# Nanobody design against a bacterial bAvd-like domain-containing protein

Target sequence: MNDLDIPIFKKTYELYKTFYAIRQTVPKQDRYALWQKCENMLLDIMEHIMIGGQVPKQQKLPFLEKASTEINMFRIFVRLAKDIKAIDTKKYILLQEHIDEIGRMLGGWIKSIKDGR

Starting nanobody (the binder), numbered sequentially along the chain: QVQLVESGGGLVQAGGSLRLSCAASGSTSDIRLMGWYRQAPGKQRDFLAVIGTRGTTSYADSVKGRFTISRDNAKNTAYLQMNSLKVEDTAVYYCAAWTLAGADEDYWGQGTQVTVSS

None of these binders was made or assayed, so all structures and binding outcomes are computed predictions.

## CDR1 and CDR3 around target M50 and Q54

Trial 1 made L33F+G52L+W98Y, and there was reason to expect much weaker binding than with the starting design, the first baseline. Binder L33 had rested on target M50, I51 and Q54, and binder W98 had packed against and hydrogen-bonded to target Q54. Binder G52 had only grazed target E47 and I51. The variant could not be placed reliably on the target. Added bulk at 33 and 52 may have crowded the interface, but the three edits could not be separated.

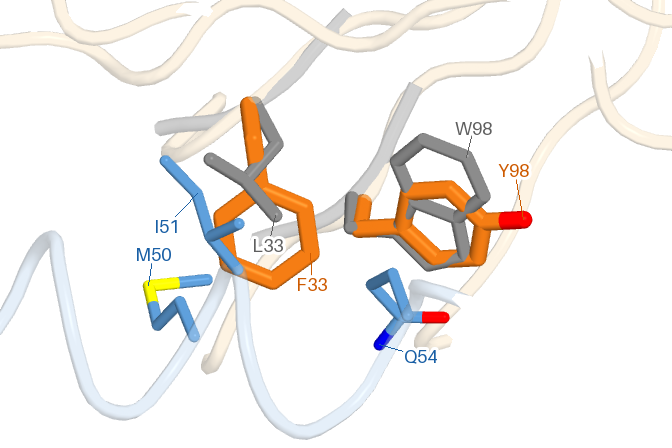
L33F and W98Y near target M50, I51 and Q54, with the variant laid onto the earlier pose (old side chains gray, new ones orange, target residues blue). Each close-up shows one of several predicted models, with close polar atoms joined by dashes; some don't hold up in repeat predictions, and the text doesn't count them.

Trial 2 set S58I+W98Y+L100M against the baseline, and the baseline had a large advantage in predicted binding. Binder S58 had touched target F63, and binder L100 had lain against target Y13 and M46. No dependable binding mode emerged. Isoleucine may have been too large for position 58, although this variant also shared W98Y with trial 1.

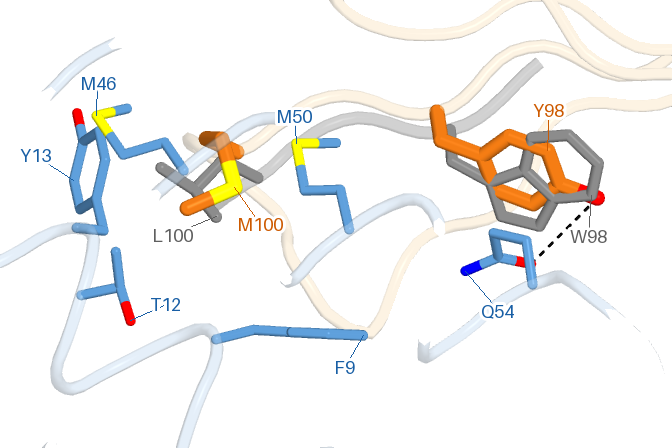
L100M and W98Y with target F9, Y13, M46, M50 and Q54.

In trial 3, L33Y applied to the baseline strongly disfavored predicted binding. This edit alone was enough to leave the complex without a credible pose. Leucine's compact, nonpolar side chain had suited target M50 and I51, and a longer, rigid ring ending in a hydroxyl probably could not fit the same space.

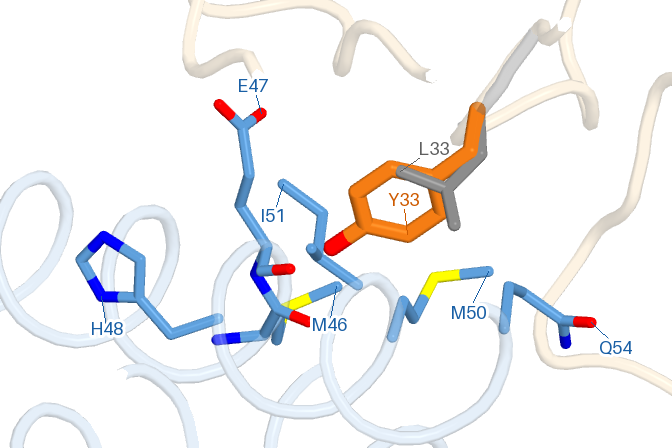
L33Y near target M50, I51 and Q54, with the variant laid onto the earlier pose.

Trial 4 made A101F+A103I, which was expected to weaken binding greatly. In CDR3, binder A101 had touched target Y13, and binder A103 had touched target I6 and F9. Larger hydrophobic groups can bury more of such a surface if there is room, but here the binder's position became uncertain. One or both side chains may have been too bulky.

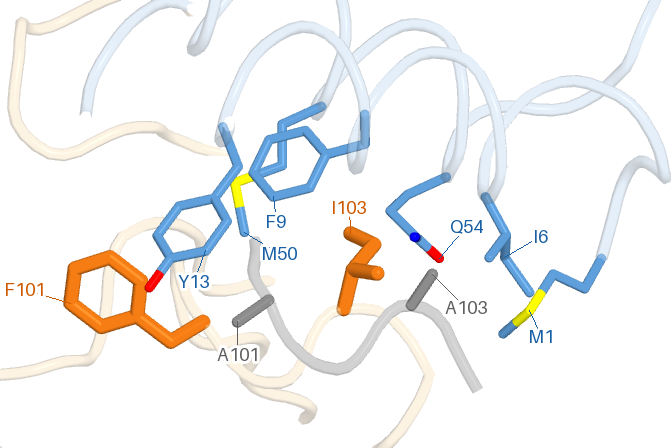
A101F and A103I with target I6, F9, Y13 and M50.

## CDR2 and target E47

Trial 5 compared R54I+D104H with the baseline, and predicted binding favored the baseline by a wide margin. Binder R54 had stretched across target L43, D44 and E47, forming a salt bridge with D44, while binder D104 had no stable contact. The variant had no reliable pose. Removing a positive charge from beside two acidic target residues seemed the likelier cause, though neither edit was tried alone.

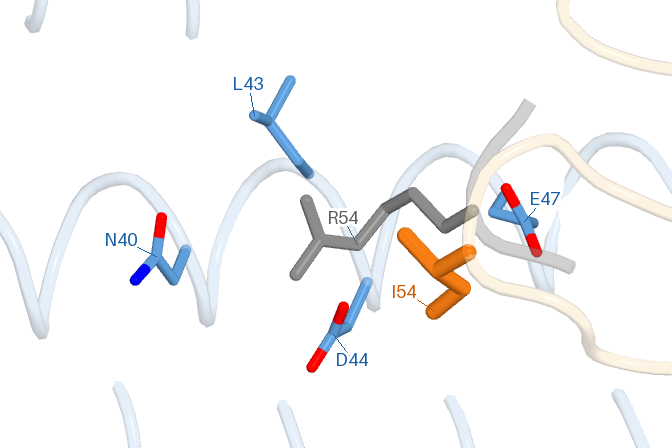
R54I with target N40, L43, D44 and E47.

In trial 6, T56L was predicted to disfavor binding heavily. Binder T56 had hydrogen-bonded to target E47 through both backbone and side chain while packing against target E47, I51 and F63. With leucine, no convincing complex formed. Threonine offers a hydroxyl and a methyl in a small volume, which probably suited this border between charged and nonpolar surface.

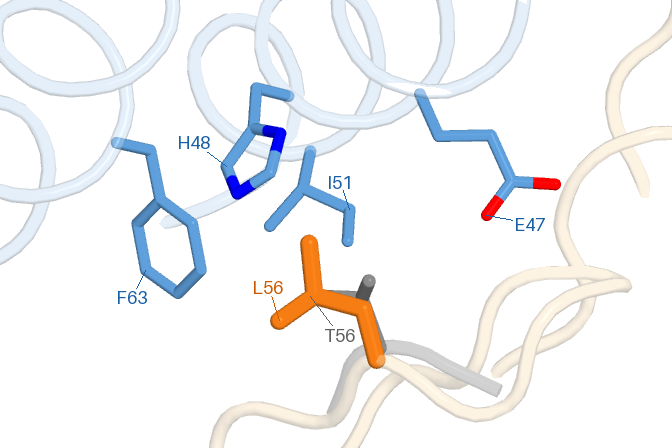
T56L with target E47, H48, I51 and F63.

## The CDR2 and CDR3 loops along the target helices

Trial 7 made T53N+A103P, and there was reason to expect stronger binding. Binder N53 kept the backbone hydrogen bond that threonine had made to target E47. Binder P103 retained alanine's contacts with target I6 and F9 and added D5 and M50. Nearby, binder D104 gained a salt bridge to target K10, binder W98 gained packing on target M50 but lost its hydrogen bond to target Q54, and binder L100 left target M46.

Proline may have stiffened CDR3 while supplying a compact nonpolar surface, although the credit belonged to the pair. Both edits entered the baseline.

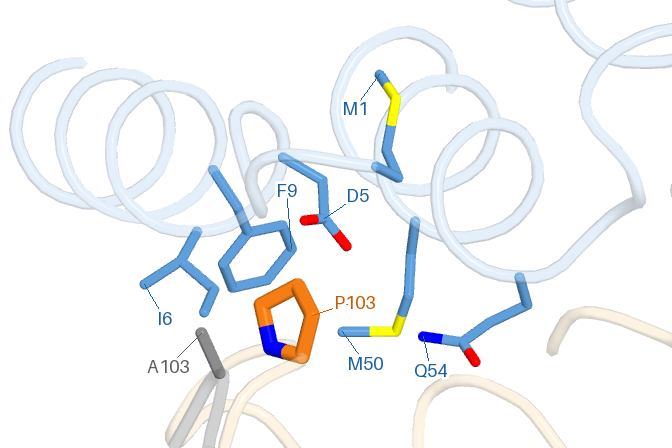
A103P with target D5, I6, F9 and M50.

Trial 8 tested L33Y+G55I+G102R against the new baseline, which held a large advantage in predicted binding. Binder L33 had lain on the target's M50 and I51 patch. Binder G55 had only brushed target E47, and binder G102 had only brushed target F9 and M50. The variant found no trustworthy pose. Since L33Y had already done this alone, the trial said little about either glycine.

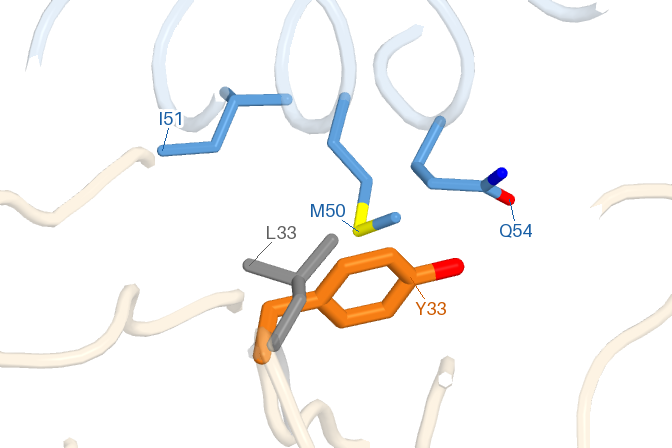
L33Y near target M50, I51 and Q54, with the variant laid onto the earlier pose.

In trial 9, S58A applied to the baseline favored predicted binding. Like serine, binder A58 packed against target F63. Binder Y37 gained a hydrogen bond to target Q54, and binder D61 gained backbone and side-chain hydrogen bonds to target Q59, while binder L33 lost touch with target Q54. Removing a hydroxyl beside an aromatic ring probably lowered the cost of burial and let the framework settle closer. S58A was carried forward.

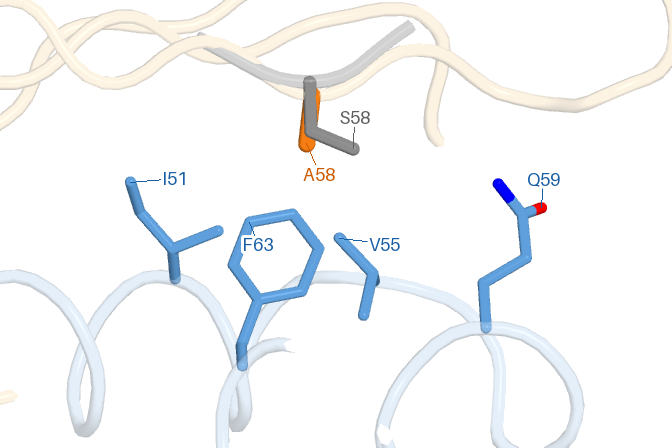
S58A with target I51, V55, Q59 and F63.

Trial 10 made E105F, which was expected to weaken binding. Binder E105 had made no lasting contact, whereas phenylalanine reached target M50 and Q54. Binder R32 also gained a salt bridge to target E47. However, binder N53 lost its backbone hydrogen bond to target E47, binder R54 left target L43, and binder F47 left target P56. The new packing seemed to come at the price of shifting the binder off established contacts.

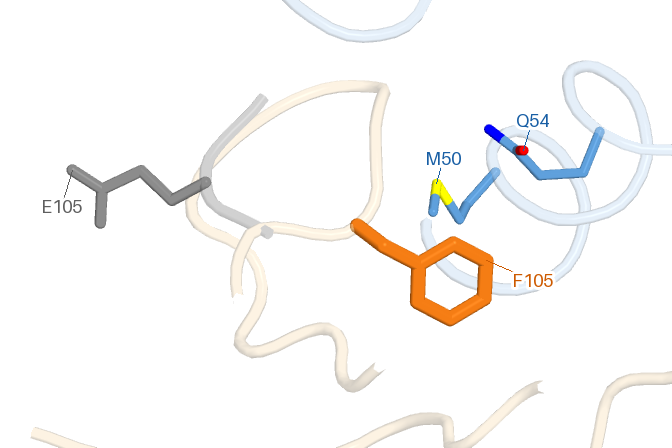
E105F with target M50 and Q54, with the old binder laid onto the new pose.

Trial 11 compared W98Q+L100I+D104G with the baseline, and predicted binding was roughly a tie. Binder Q98 kept tryptophan's packing on target M50 and Q54 and added a hydrogen bond to Q54. Binder I100 touched target Y13 as leucine had. Glycine at 104 gave up the contact with target I6 and the salt bridge to target K10. Neither the large ring nor that salt bridge appeared essential, although gains and losses may have cancelled. The baseline was kept.

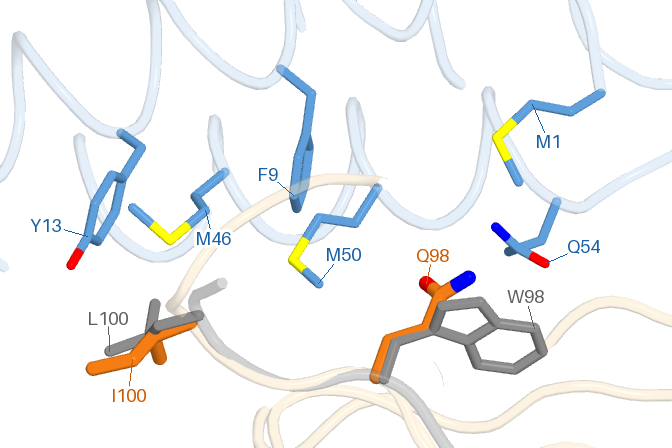
W98Q and L100I with target Y13, M46, M50 and Q54.

## The binder's face against target I51 and F63

In trial 12, A58V strongly disfavored predicted binding. Valine kept the contact with target F63 and added target V55. Yet binder V50 lost its packing on target I51, binder T56 lost its packing on target E47, and binder Y37 lost its hydrogen bond to target Q54. The branched side chain probably acted as a wedge, consistent with the poor result for the isoleucine variant in trial 2.

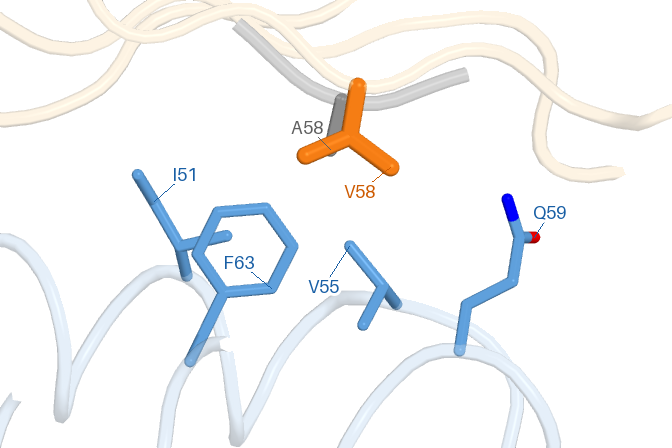
A58V with target I51, V55, Q59 and F63.

Trial 13 made L33I+R54Y, and there was reason to expect far weaker binding. Binder L33 had sat on target M50 and I51, and binder R54 had paired with target D44. The variant's placement was unreliable. Tyrosine could not supply arginine's charge, and isoleucine branches closer to the backbone than leucine, so either edit could have been responsible.

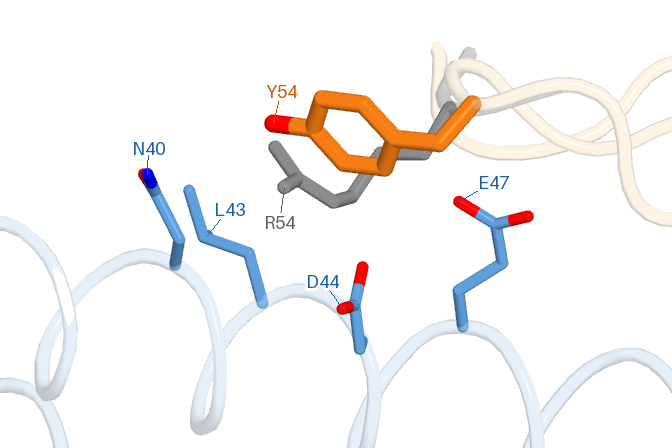
R54Y with target N40, L43, D44 and E47.

## CDR3 between target F9 and Q54

Trial 14 set W98Q+A101P+E105F against the baseline, and the advantage in predicted binding went to the variant. Binder A101 had by then only skimmed target K10, but P101 nestled among target F9, Y13, M46 and M50. Binder Q98 kept tryptophan's contact with target M50 and replaced packing on target Q54 with a hydrogen bond. The previously idle position 105 now packed against target Q54. Binder R54 gained a hydrogen bond to the backbone of target N40, while binder Y37 and D61 each lost a hydrogen bond.

Proline's fit to the hydrophobic patch was a plausible source of the gain, but it was not isolated. E105F had been unfavorable alone, so its effect may have depended on its neighbors. All three edits joined the baseline.

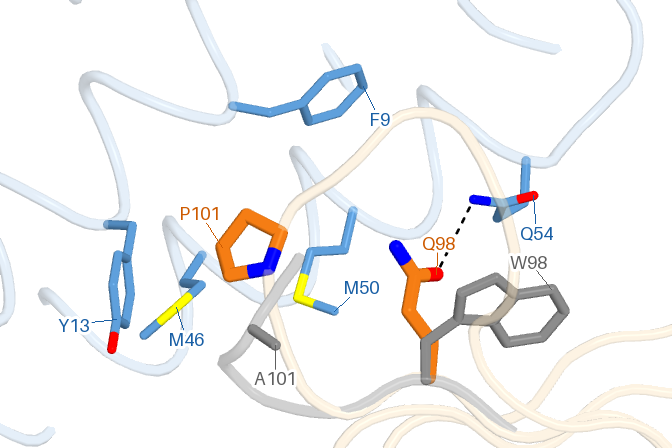
A101P and W98Q with target F9, Y13, M46, M50 and Q54, with the old binder laid onto the new pose.

## Contacts from target D44 to Q54

In trial 15, R54N+Q98R+L100Y applied to the baseline greatly disfavored predicted binding. Binder N54 made a neutral hydrogen bond to target D44 in place of the salt bridge and no longer reached target N40 or L43. Binder R98 left target M50 and Q54 for F9, while binder Y100 stayed on target Y13. Binder G55 also lost its backbone hydrogen bond to target E47. Both CDR2 and CDR3 seemed to loosen, so no single edit could be blamed.

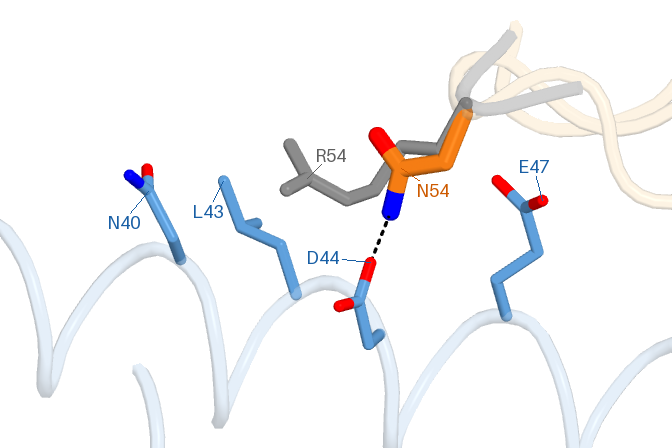
R54N with target N40, L43, D44 and E47.

Trial 16 made R54Q+F105Y, which was expected to make binding weaker. Binder Q54 kept arginine's packing on target L43 and E47 and hydrogen-bonded to target D44, but lacked the salt bridge and the bond to target N40. Binder Y105 moved from target Q54 to M1 and I6. Binder Q98 lost its hydrogen bond to target Q54, and binder P101 left target M46. Glutamine seemed to preserve some of arginine's reach without its charge, though the CDR3 shift may also have contributed.

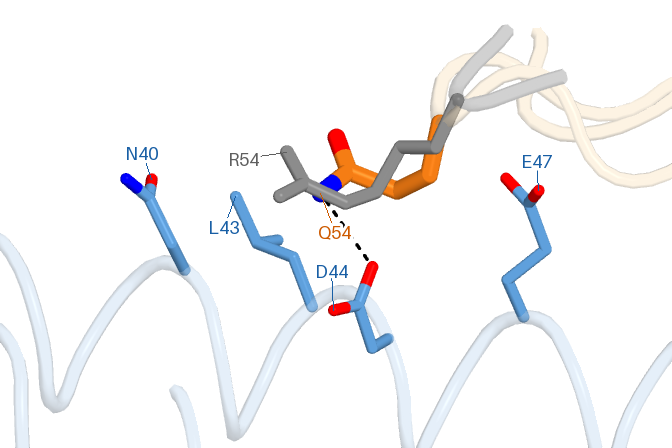
R54Q with target N40, L43, D44 and E47.

Trial 17 compared G102K+P103L with the baseline, and the baseline had the advantage in predicted binding. Binder G102 had made a backbone hydrogen bond to target Q54, whereas lysine merely grazed target F9. Binder L103 took over that bond and extended proline's contact with target F9 to D5, I6 and M50. Meanwhile, binder Q98 lost its hold on target M50 and Q54. Replacing a glycine and a proline probably reshaped the turn at a cost that broader packing did not repay.

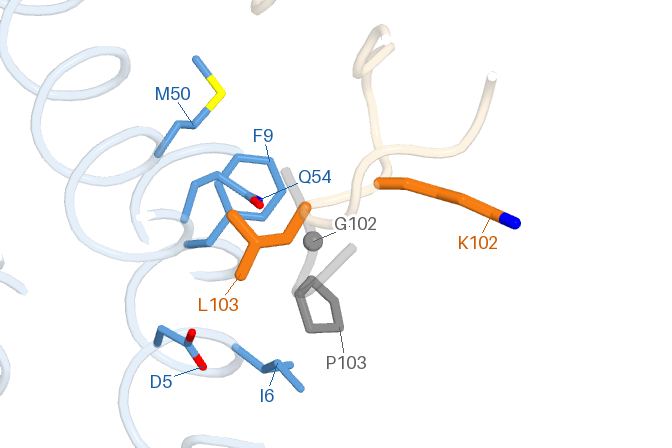
G102K and P103L with target D5, I6, F9, M50 and Q54, with the old binder laid onto the new pose.

In trial 18, G55H+T56W strongly disfavored predicted binding. Both positions kept their backbone hydrogen bonds to target E47. Binder W56 gained a hydrogen bond to target D44, but lost threonine's side-chain bonds to target E47 and H48 and its packing on target I51 and F63. As with T56L, a larger residue seemed unable to fill threonine's dual role, although histidine's share of the loss was unknown.

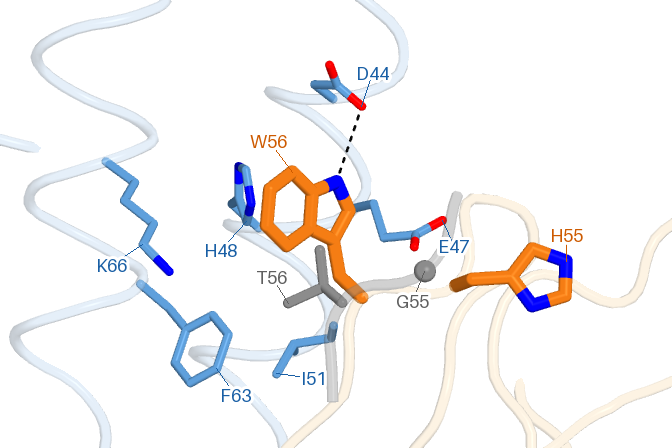
G55H and T56W with target D44, E47, H48, I51 and F63.

## The whole interface

The best design came from trial 14 and carried T53N+S58A+W98Q+A101P+A103P+E105F. Its predicted binding was far better than that of the starting design, and its interface was modelled with confidence.

Best design: QVQLVESGGGLVQAGGSLRLSCAASGSTSDIRLMGWYRQAPGKQRDFLAVIGNRGTTAYADSVKGRFTISRDNAKNTAYLQMNSLKVEDTAVYYCAAQTLPGPDFDYWGQGTQVTVSS

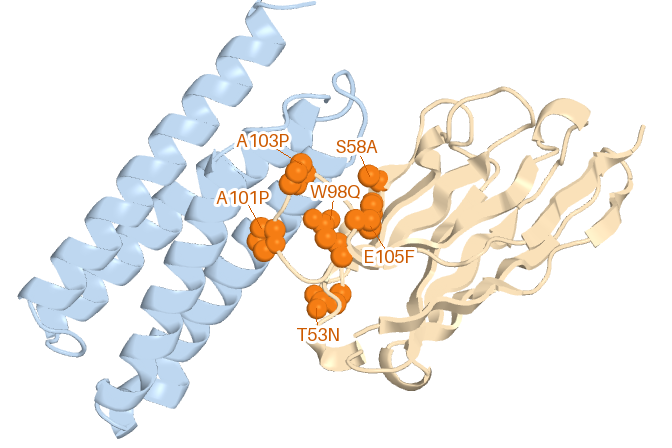
The whole final complex, with the target pale blue, the binder pale orange and side chains that differ from the start as orange spheres.

At the target's acidic patch, the predictions favored the backbone of binder residues 53 to 56 gripping target E47. They favored a long, positive arginine at binder position 54 for target D44, although every replacement there came with other edits. Binder position 56 did best with threonine, which hydrogen-bonded to target E47 and H48 while touching I51 and F63.

On the nonpolar surface, the predictions favored a close, compact fit: leucine at binder position 33 against target M50 and I51, and alanine at binder position 58 against target F63. In CDR3, they favored the binder's P101, G102 and P103 turn over target F9, Y13, M46 and M50, with binder Q98 and F105 meeting target Q54. These CDR3 choices were supported only in combination.

The changes to avoid, according to the predictions, were aromatic rings at binder position 33, larger side chains at 56, branched ones at 58, loss of the charge at 54, and bulky replacements in the CDR3 turn. New contacts at an edited residue often failed to help when they displaced existing ones.